User: The target is alanyl-tRNA synthetase from Photobacterium, possibly a single domain of it: MTERLYMATSELTGVAQLIRCEADETGYIAVLDATLFHPQGGGQPSDSGELENAEGKRATVLQVKEVDGVILHWLDVPLAPGAVKMHVNQAMRQRHAVLHSVGHVIGNLGQEYGWKPVKAHHWPDECRIEFTPEASCSDVEAADIEVRLSDLIAQGLTANTVTDEKGLRWVGFGELPPWPCGGTHLTSLSEVNGQVRVTTKVKKNKLIVKYTFESSPESQPG
The starting design is a nanobody: EVQLVESGGGLVQAGGSLRLFCAASGFTVSDYHISWLRQAPGKRREWVALIIKAGATLYADSVKDRFTISRDNAKNTVSLQMNSLKPEDTAIYFCAREDVTDEDKEVLSFDYWGQGTQVTVSS

The predicted pose of the binder on its target:
Amino acid sequence: MTERLYMATSELTGVAQLIRCEADETGYIAVLDATLFHPQGGGQPSDSGELENAEGKRATVLQVKEVDGVILHWLDVPLAPGAVKMHVNQAMRQRHAVLHSVGHVIGNLGQEYGWKPVKAHHWPDECRIEFTPEASCSDVEAADIEVRLSDLIAQGLTANTVTDEKGLRWVGFGELPPWPCGGTHLTSLSEVNGQVRVTTKVKKNKLIVKYTFESSPESQPG
Amino acid sequence: EVQLVESGGGLVQAGGSLRLFCAASGFTVSDYHISWLRQAPGKRREWVALIIKAGATLYADSVKDRFTISRDNAKNTVSLQMNSLKPEDTAIYFCAREDVTDEDKEVLSFDYWGQGTQVTVSS
């Protein structure tokens, strides 16, 4: 069982012990005693970043996955067991949290038109929420979703959260229904510093809402 | 047969209190996430409060600190204590059970609803 530091702190740097690092056909798999890296899940990709050992050797963390309570870190180069510094990529962590939070808000908005969200995908360049109709669904205009979303972002709503005994968080903004959060989320919608664009399509009894996010220049890492 | 029956609604003066009850049959309330929602005339249905299986609670910002959702496992009921009521709290109130047929737990949705109970807050 890997200790999940990312559930207890918002810090993006920290220390841990690298227990083992073994070759895989795509790179090297490292296991830590504790980690700040959020694994893939909740409809979003994992954190990325770096590990640095006591000798100053650095490995890029390419992806992170959980298997049976153990969190696996894919590295580009091997590292020997021992003390490591973790450096989570802030820009990617933030981008994933924005896409995840915005996606769930879009899910909530679709429900107001009588569309039940059944799939969510919050990967960059592939963001969408898929819905099936309820008995009294109505047409959904992309522009209406964008206006509502922009208004909610401008209000800067702070997340309301609770955590269950298994460590799963439930997150909601303002008046919107909360959702179970398997990934990363914003602490405030004011962190959505940029433009969200939405398109809609209805085909074969399914509503698909696609969205993109373009951050403001001053919010982009350098 | 799964059923949810709301009760306890009525007319109350602004500043007053009212307690709503949701009696469940055909399932055990502690096995599900249960919400209260409301709908005022001419307005969209609004989420009000949630109690998750583990017992933790979440509230819409507009009712936080005034409303309390709770669960009585012995009576298989969920209740909503509403204090400091305002005219804008006037609505039909529904309890709803989480839809557990969704395999993707990224989505909160509801499969069973009660018929609702009217709350009217006069000024």
How does it sit on the target?

Model: All the structures and binding outcomes here are computed predictions, not measurements. Numbering runs sequentially along each chain, without an antibody scheme.

The binder's H33, L50, I52, L58 and L108 gather around target W170. Framework W47 rests on target P177 and P178, while D61, S62 and K64 hydrogen-bond to target N160 or E175. In CDR3, D99 and D102 form salt bridges with target K116. This design is the first baseline.

User: What happens with K to V at position 105 and L to E at position 108?

Model: In CDR3, K105 grazes target P180, while L108 lies against target W170 and P178 and makes a backbone hydrogen bond to Q111. Predicted affinity decreases, and the variant has no reliable placement. A charge beside those nonpolar rings may be costly, but neither change is tested alone.

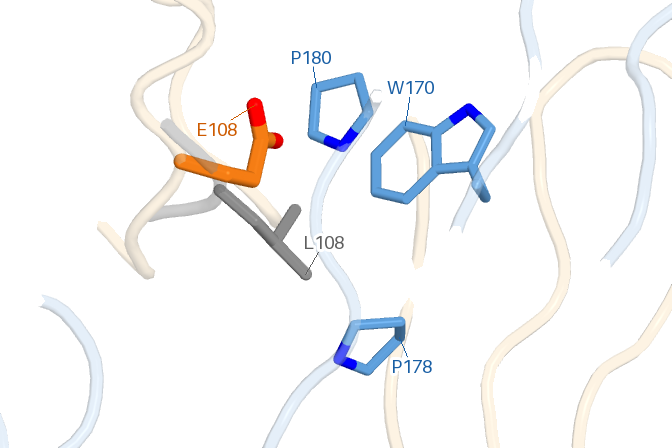
L to E at position 108, with the old side chain gray, the new one orange, and target W170, P178 and P180 blue. The close-ups each come from a single predicted structure, whose polar contacts are dashed; the text follows the consensus of the predictions, so the two can differ.

User: And D to E at position 104?

Model: D104 in CDR3 only brushes target V118 and K119. Predicted affinity is about the same, so the baseline stays. The glutamate finds no stable contact, suggesting that its extra length adds little.

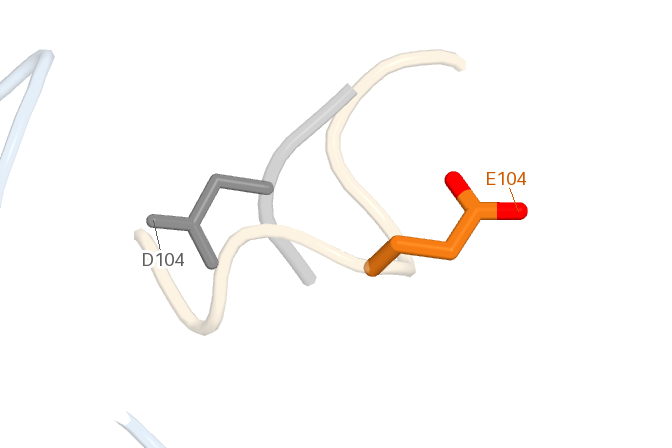
D to E at position 104, with the old binder overlaid on the new pose and no target residue near enough to draw.

User: What about E to T at position 106?

Model: E106 in CDR3 rests against G42 in a target loop. The variant is predicted to bind more weakly, and its pose is uncertain. Threonine may be too short to reach that loop.

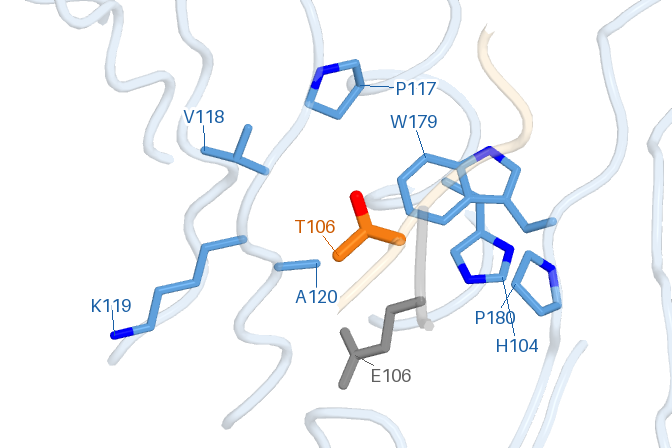
E to T at position 106, with target residues including P117, V118, W179 and P180.

User: How does L to V at position 58 fare?

Model: L58 in CDR2 nestles among target N160, T161, V162, W170 and P178. Predicted affinity is lower. No dependable pose emerges, but the shorter valine probably fills this patch less well.

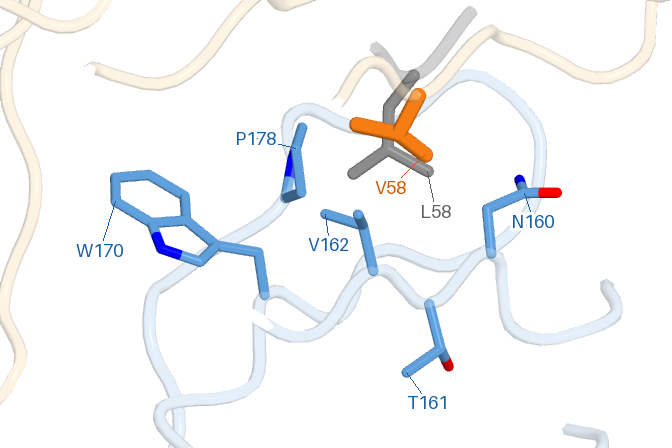
L to V at position 58, with target N160, T161, V162, W170 and P178.

User: And S to Q at position 109?

Model: S109 in CDR3 sits against target K116. The change is predicted to weaken binding. The new contacts are unclear, though glutamine may be too bulky here.

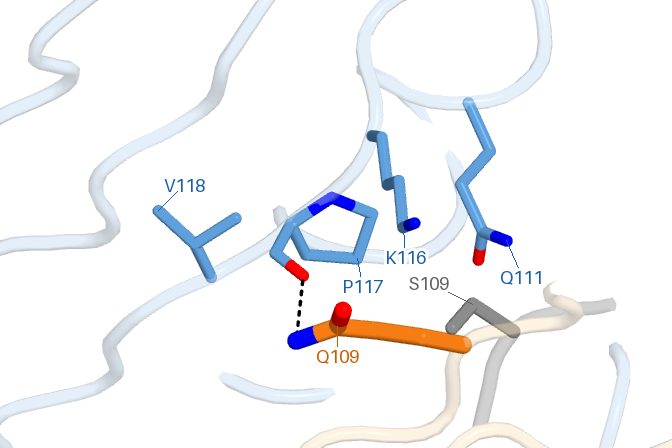
S to Q at position 109, with target Q111, K116, P117 and V118.

User: What does L to G at position 58 do?

Model: It removes the side chain that spans target V162, W170 and P178. Predicted affinity decreases sharply, with no trustworthy pose. Glycine presumably leaves a gap and may also loosen the binder's backbone.

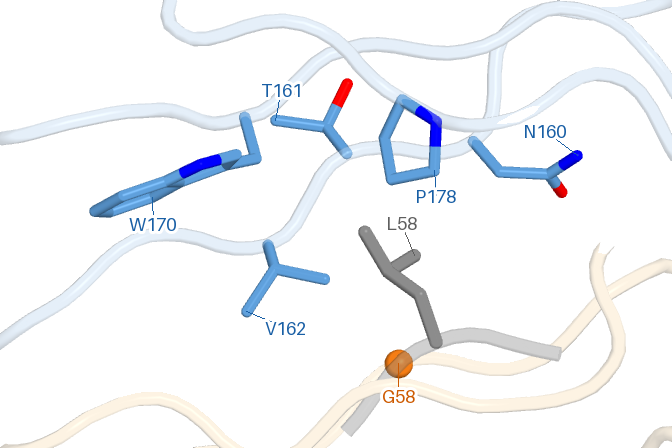
L to G at position 58, with target N160, T161, V162, W170 and P178.

User: What about D to F at position 99?

Model: D99 in CDR3 forms a salt bridge with target K116. Predicted affinity increases, and this variant becomes the baseline. F99 itself holds no consistent contact, but neighboring V100 now meets target W170 and P180. Binder D61 trades its backbone hydrogen bond with target G174 for one with E175, and binder R44 no longer lies against target E112. The benefit may be indirect, through a resettling of CDR3.

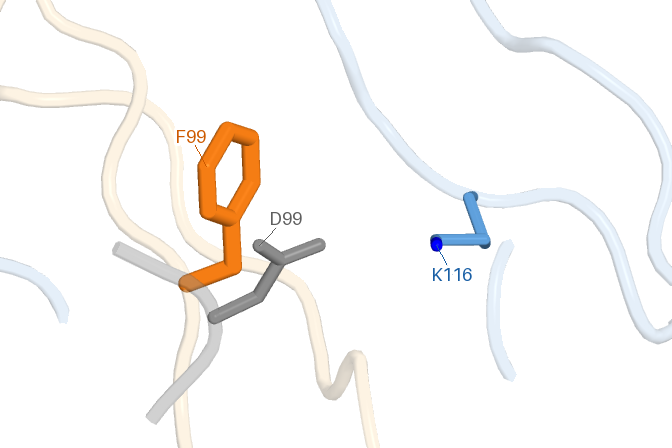
D to F at position 99, with target K116.

User: And L to N at position 58 with S to G at position 109?

Model: L58 occupies the patch around target V162 and P178, and S109 touches target K116. This variant is predicted to bind far more weakly than the new baseline and cannot be placed reliably. Polar asparagine probably suits the patch poorly, though the glycine may contribute too.

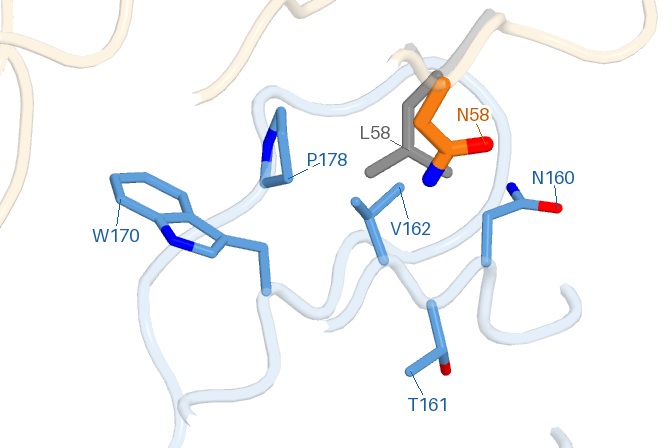
L to N at position 58, with target N160, T161, V162, W170 and P178.

User: How about L to Q at position 58?

Model: The leucine contacts the same patch, including target W170. Predicted affinity is much lower, and the pose is unresolved. Glutamine has enough length, so its polar amide is likely a poor substitute for hydrocarbon here.

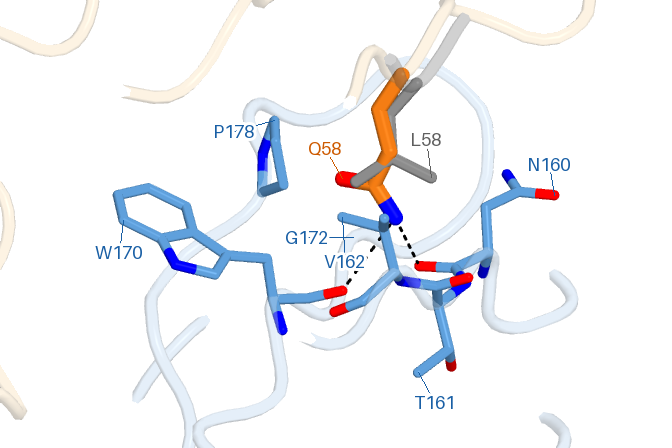
L to Q at position 58, with target residues including V162, W170, G172 and P178.

User: And L to Y at position 58?

Model: Again the change replaces leucine's contacts with target N160 to V162, W170 and P178. It is predicted to weaken binding greatly. There is no convincing pose, but the ring may be too large, which suggests that shape matters alongside nonpolar character.

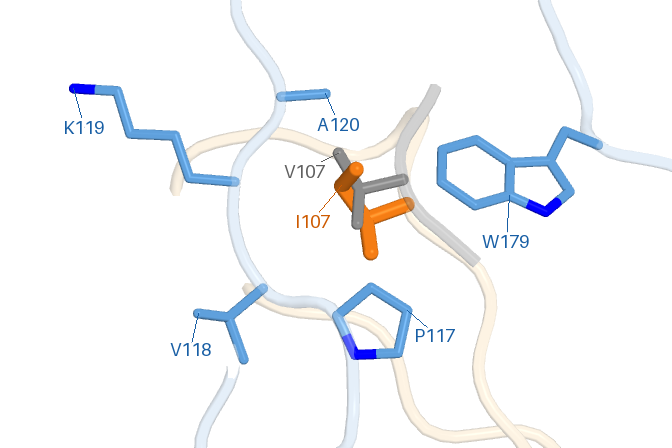
L to Y at position 58, overlaid on the earlier design's pose, with target residues including V162, T163, W170 and P178.

User: What happens with I to P at position 52 and V to I at position 107?

Model: I52 in CDR2 touches target W170, and V107 in CDR3 lies along target P117 to A120 and W179. Predicted affinity decreases. Both new residues keep those partners, but binder V100 loses target W170 and P180, and binder D61 loses its backbone bond to target E175. Proline could distort CDR2, or isoleucine could nudge CDR3; the contacts do not settle which.

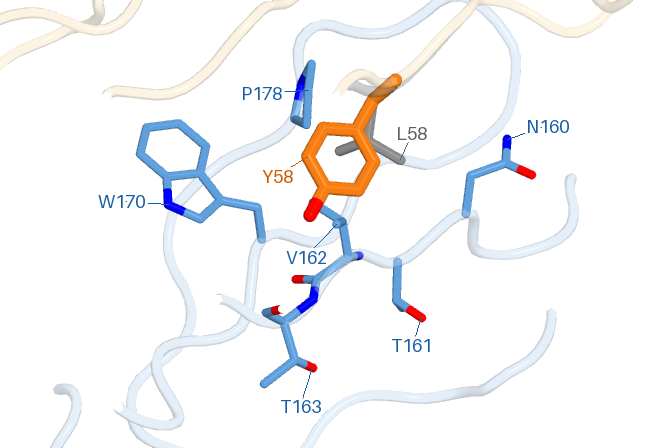
V to I at position 107, with target P117, V118, K119, A120 and W179.

User: What about A to S at position 54 and L to A at position 108?

Model: A54 in CDR2 skims target D164, while L108 in this baseline presses on target W170, W179 and P180. The variant is predicted to bind far more tightly, and both changes enter the baseline. S54 only brushes target D164 and E165, whereas A108 rests on target W179 and makes a backbone hydrogen bond to it. Binder I52 regains target D164, while the binder's D61 backbone bond to target E175 and K64 bond to target N160 disappear. The small alanine plausibly lets CDR3 approach the target strand, although neither change is isolated.

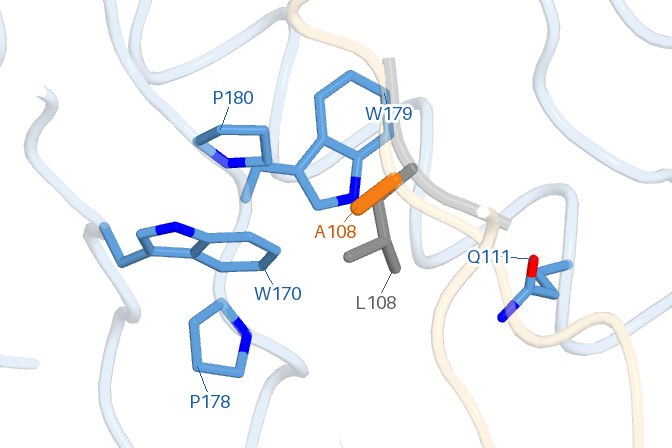
L to A at position 108, with target Q111, W170, P178, W179 and P180.

User: And T to S at position 101?

Model: T101 in CDR3 has no lasting contact with the target. Predicted affinity is higher, making this the baseline. S101 touches target V118 and hydrogen-bonds to its backbone, while binder E106 loses contact with target C181. Dropping the methyl group may give the hydroxyl room to reach the strand.

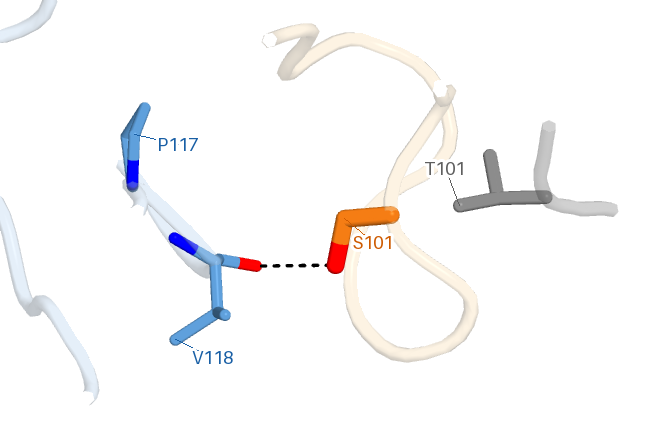
T to S at position 101, with the old binder overlaid on the new pose beside target P117 and V118.

User: How does I to V at position 52 fare?

Model: I52 lies against target D164 and W170. Predicted affinity hardly moves, and the baseline keeps isoleucine. Valine retains only W170, suggesting that the D164 contact matters little.

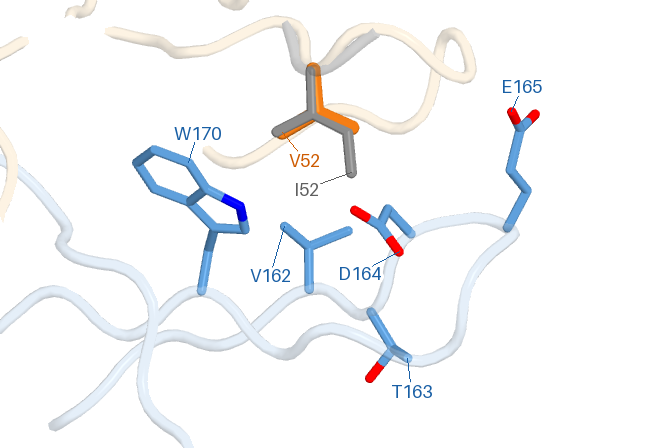
I to V at position 52, with target residues including V162, D164 and W170.

User: And S to G at position 54?

Model: S54 just grazes target E165. Predicted binding is essentially unchanged, so serine stays. Glycine makes the same glancing contact, so the serine side chain seems to contribute little.

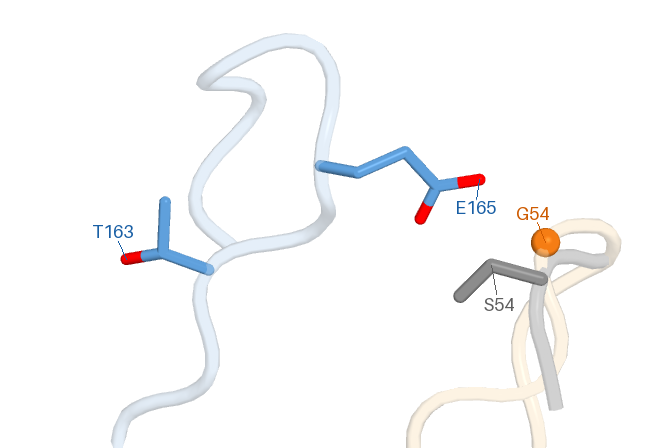
S to G at position 54, with target T163 and E165.

User: What about I to A at position 52 and S to T at position 101?

Model: I52 contacts target D164 and W170, and S101 bonds to the backbone of target V118. The pair is predicted to weaken binding. A52 only skims W170, and T101 brushes V118 without the hydrogen bond, though binder A56 and V100 gain contacts with target D164 and P180, respectively. The earlier comparison at position 101 suggests that threonine accounts for some of the loss; alanine's share is unknown.

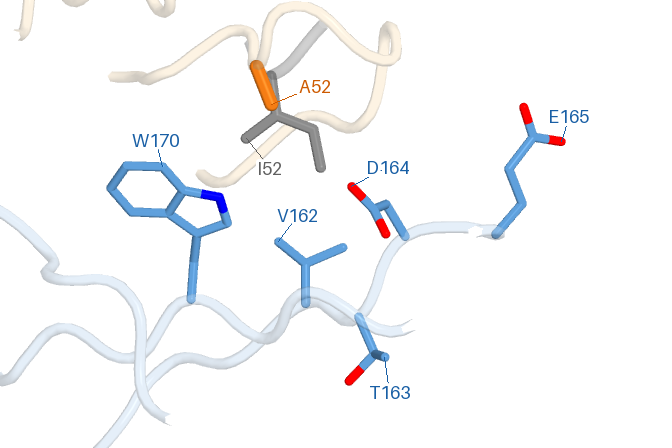
I to A at position 52, with target residues including V162, D164 and W170.

User: Which design is best overall?

Model: It carries A to S at position 54, D to F at position 99, T to S at position 101 and L to A at position 108. Its sequence is: EVQLVESGGGLVQAGGSLRLFCAASGFTVSDYHISWLRQAPGKRREWVALIIKSGATLYADSVKDRFTISRDNAKNTVSLQMNSLKPEDTAIYFCAREFVSDEDKEVASFDYWGQGTQVTVSS

Its predicted affinity is far higher than the starting design's, and its interface is modelled with confidence. Here binder F99 rests against target K116, and binder E106 hydrogen-bonds to the backbone of target G42 and G182.

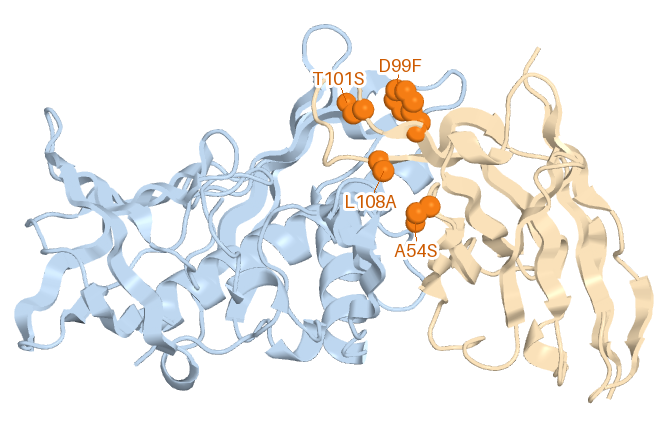
The whole final complex, with the target pale blue, the binder pale orange, and side chains that differ from the start as orange spheres.

User: What does this target want from a binder?

Model: The predictions favor a largely nonpolar surface over target W170, P177 and P178, supplied by binder residues such as W47, L50, L58 and V100. Position 58 calls for leucine, as the smaller, polar and aromatic replacements all lower predicted affinity. Position 52 accepts isoleucine or valine, and position 54 serine or glycine.

In CDR3, they favor small residues that reach the target's strands: serine at 101 beside target V118 and, probably, alanine at 108 beside target W179. Phenylalanine is preferred to aspartate at 99, with E106, V107 and S109 retained. They argue against threonine at 106 and glutamine at 109 and, less certainly because those changes come in pairs, against glutamate at 108 and proline or alanine at 52.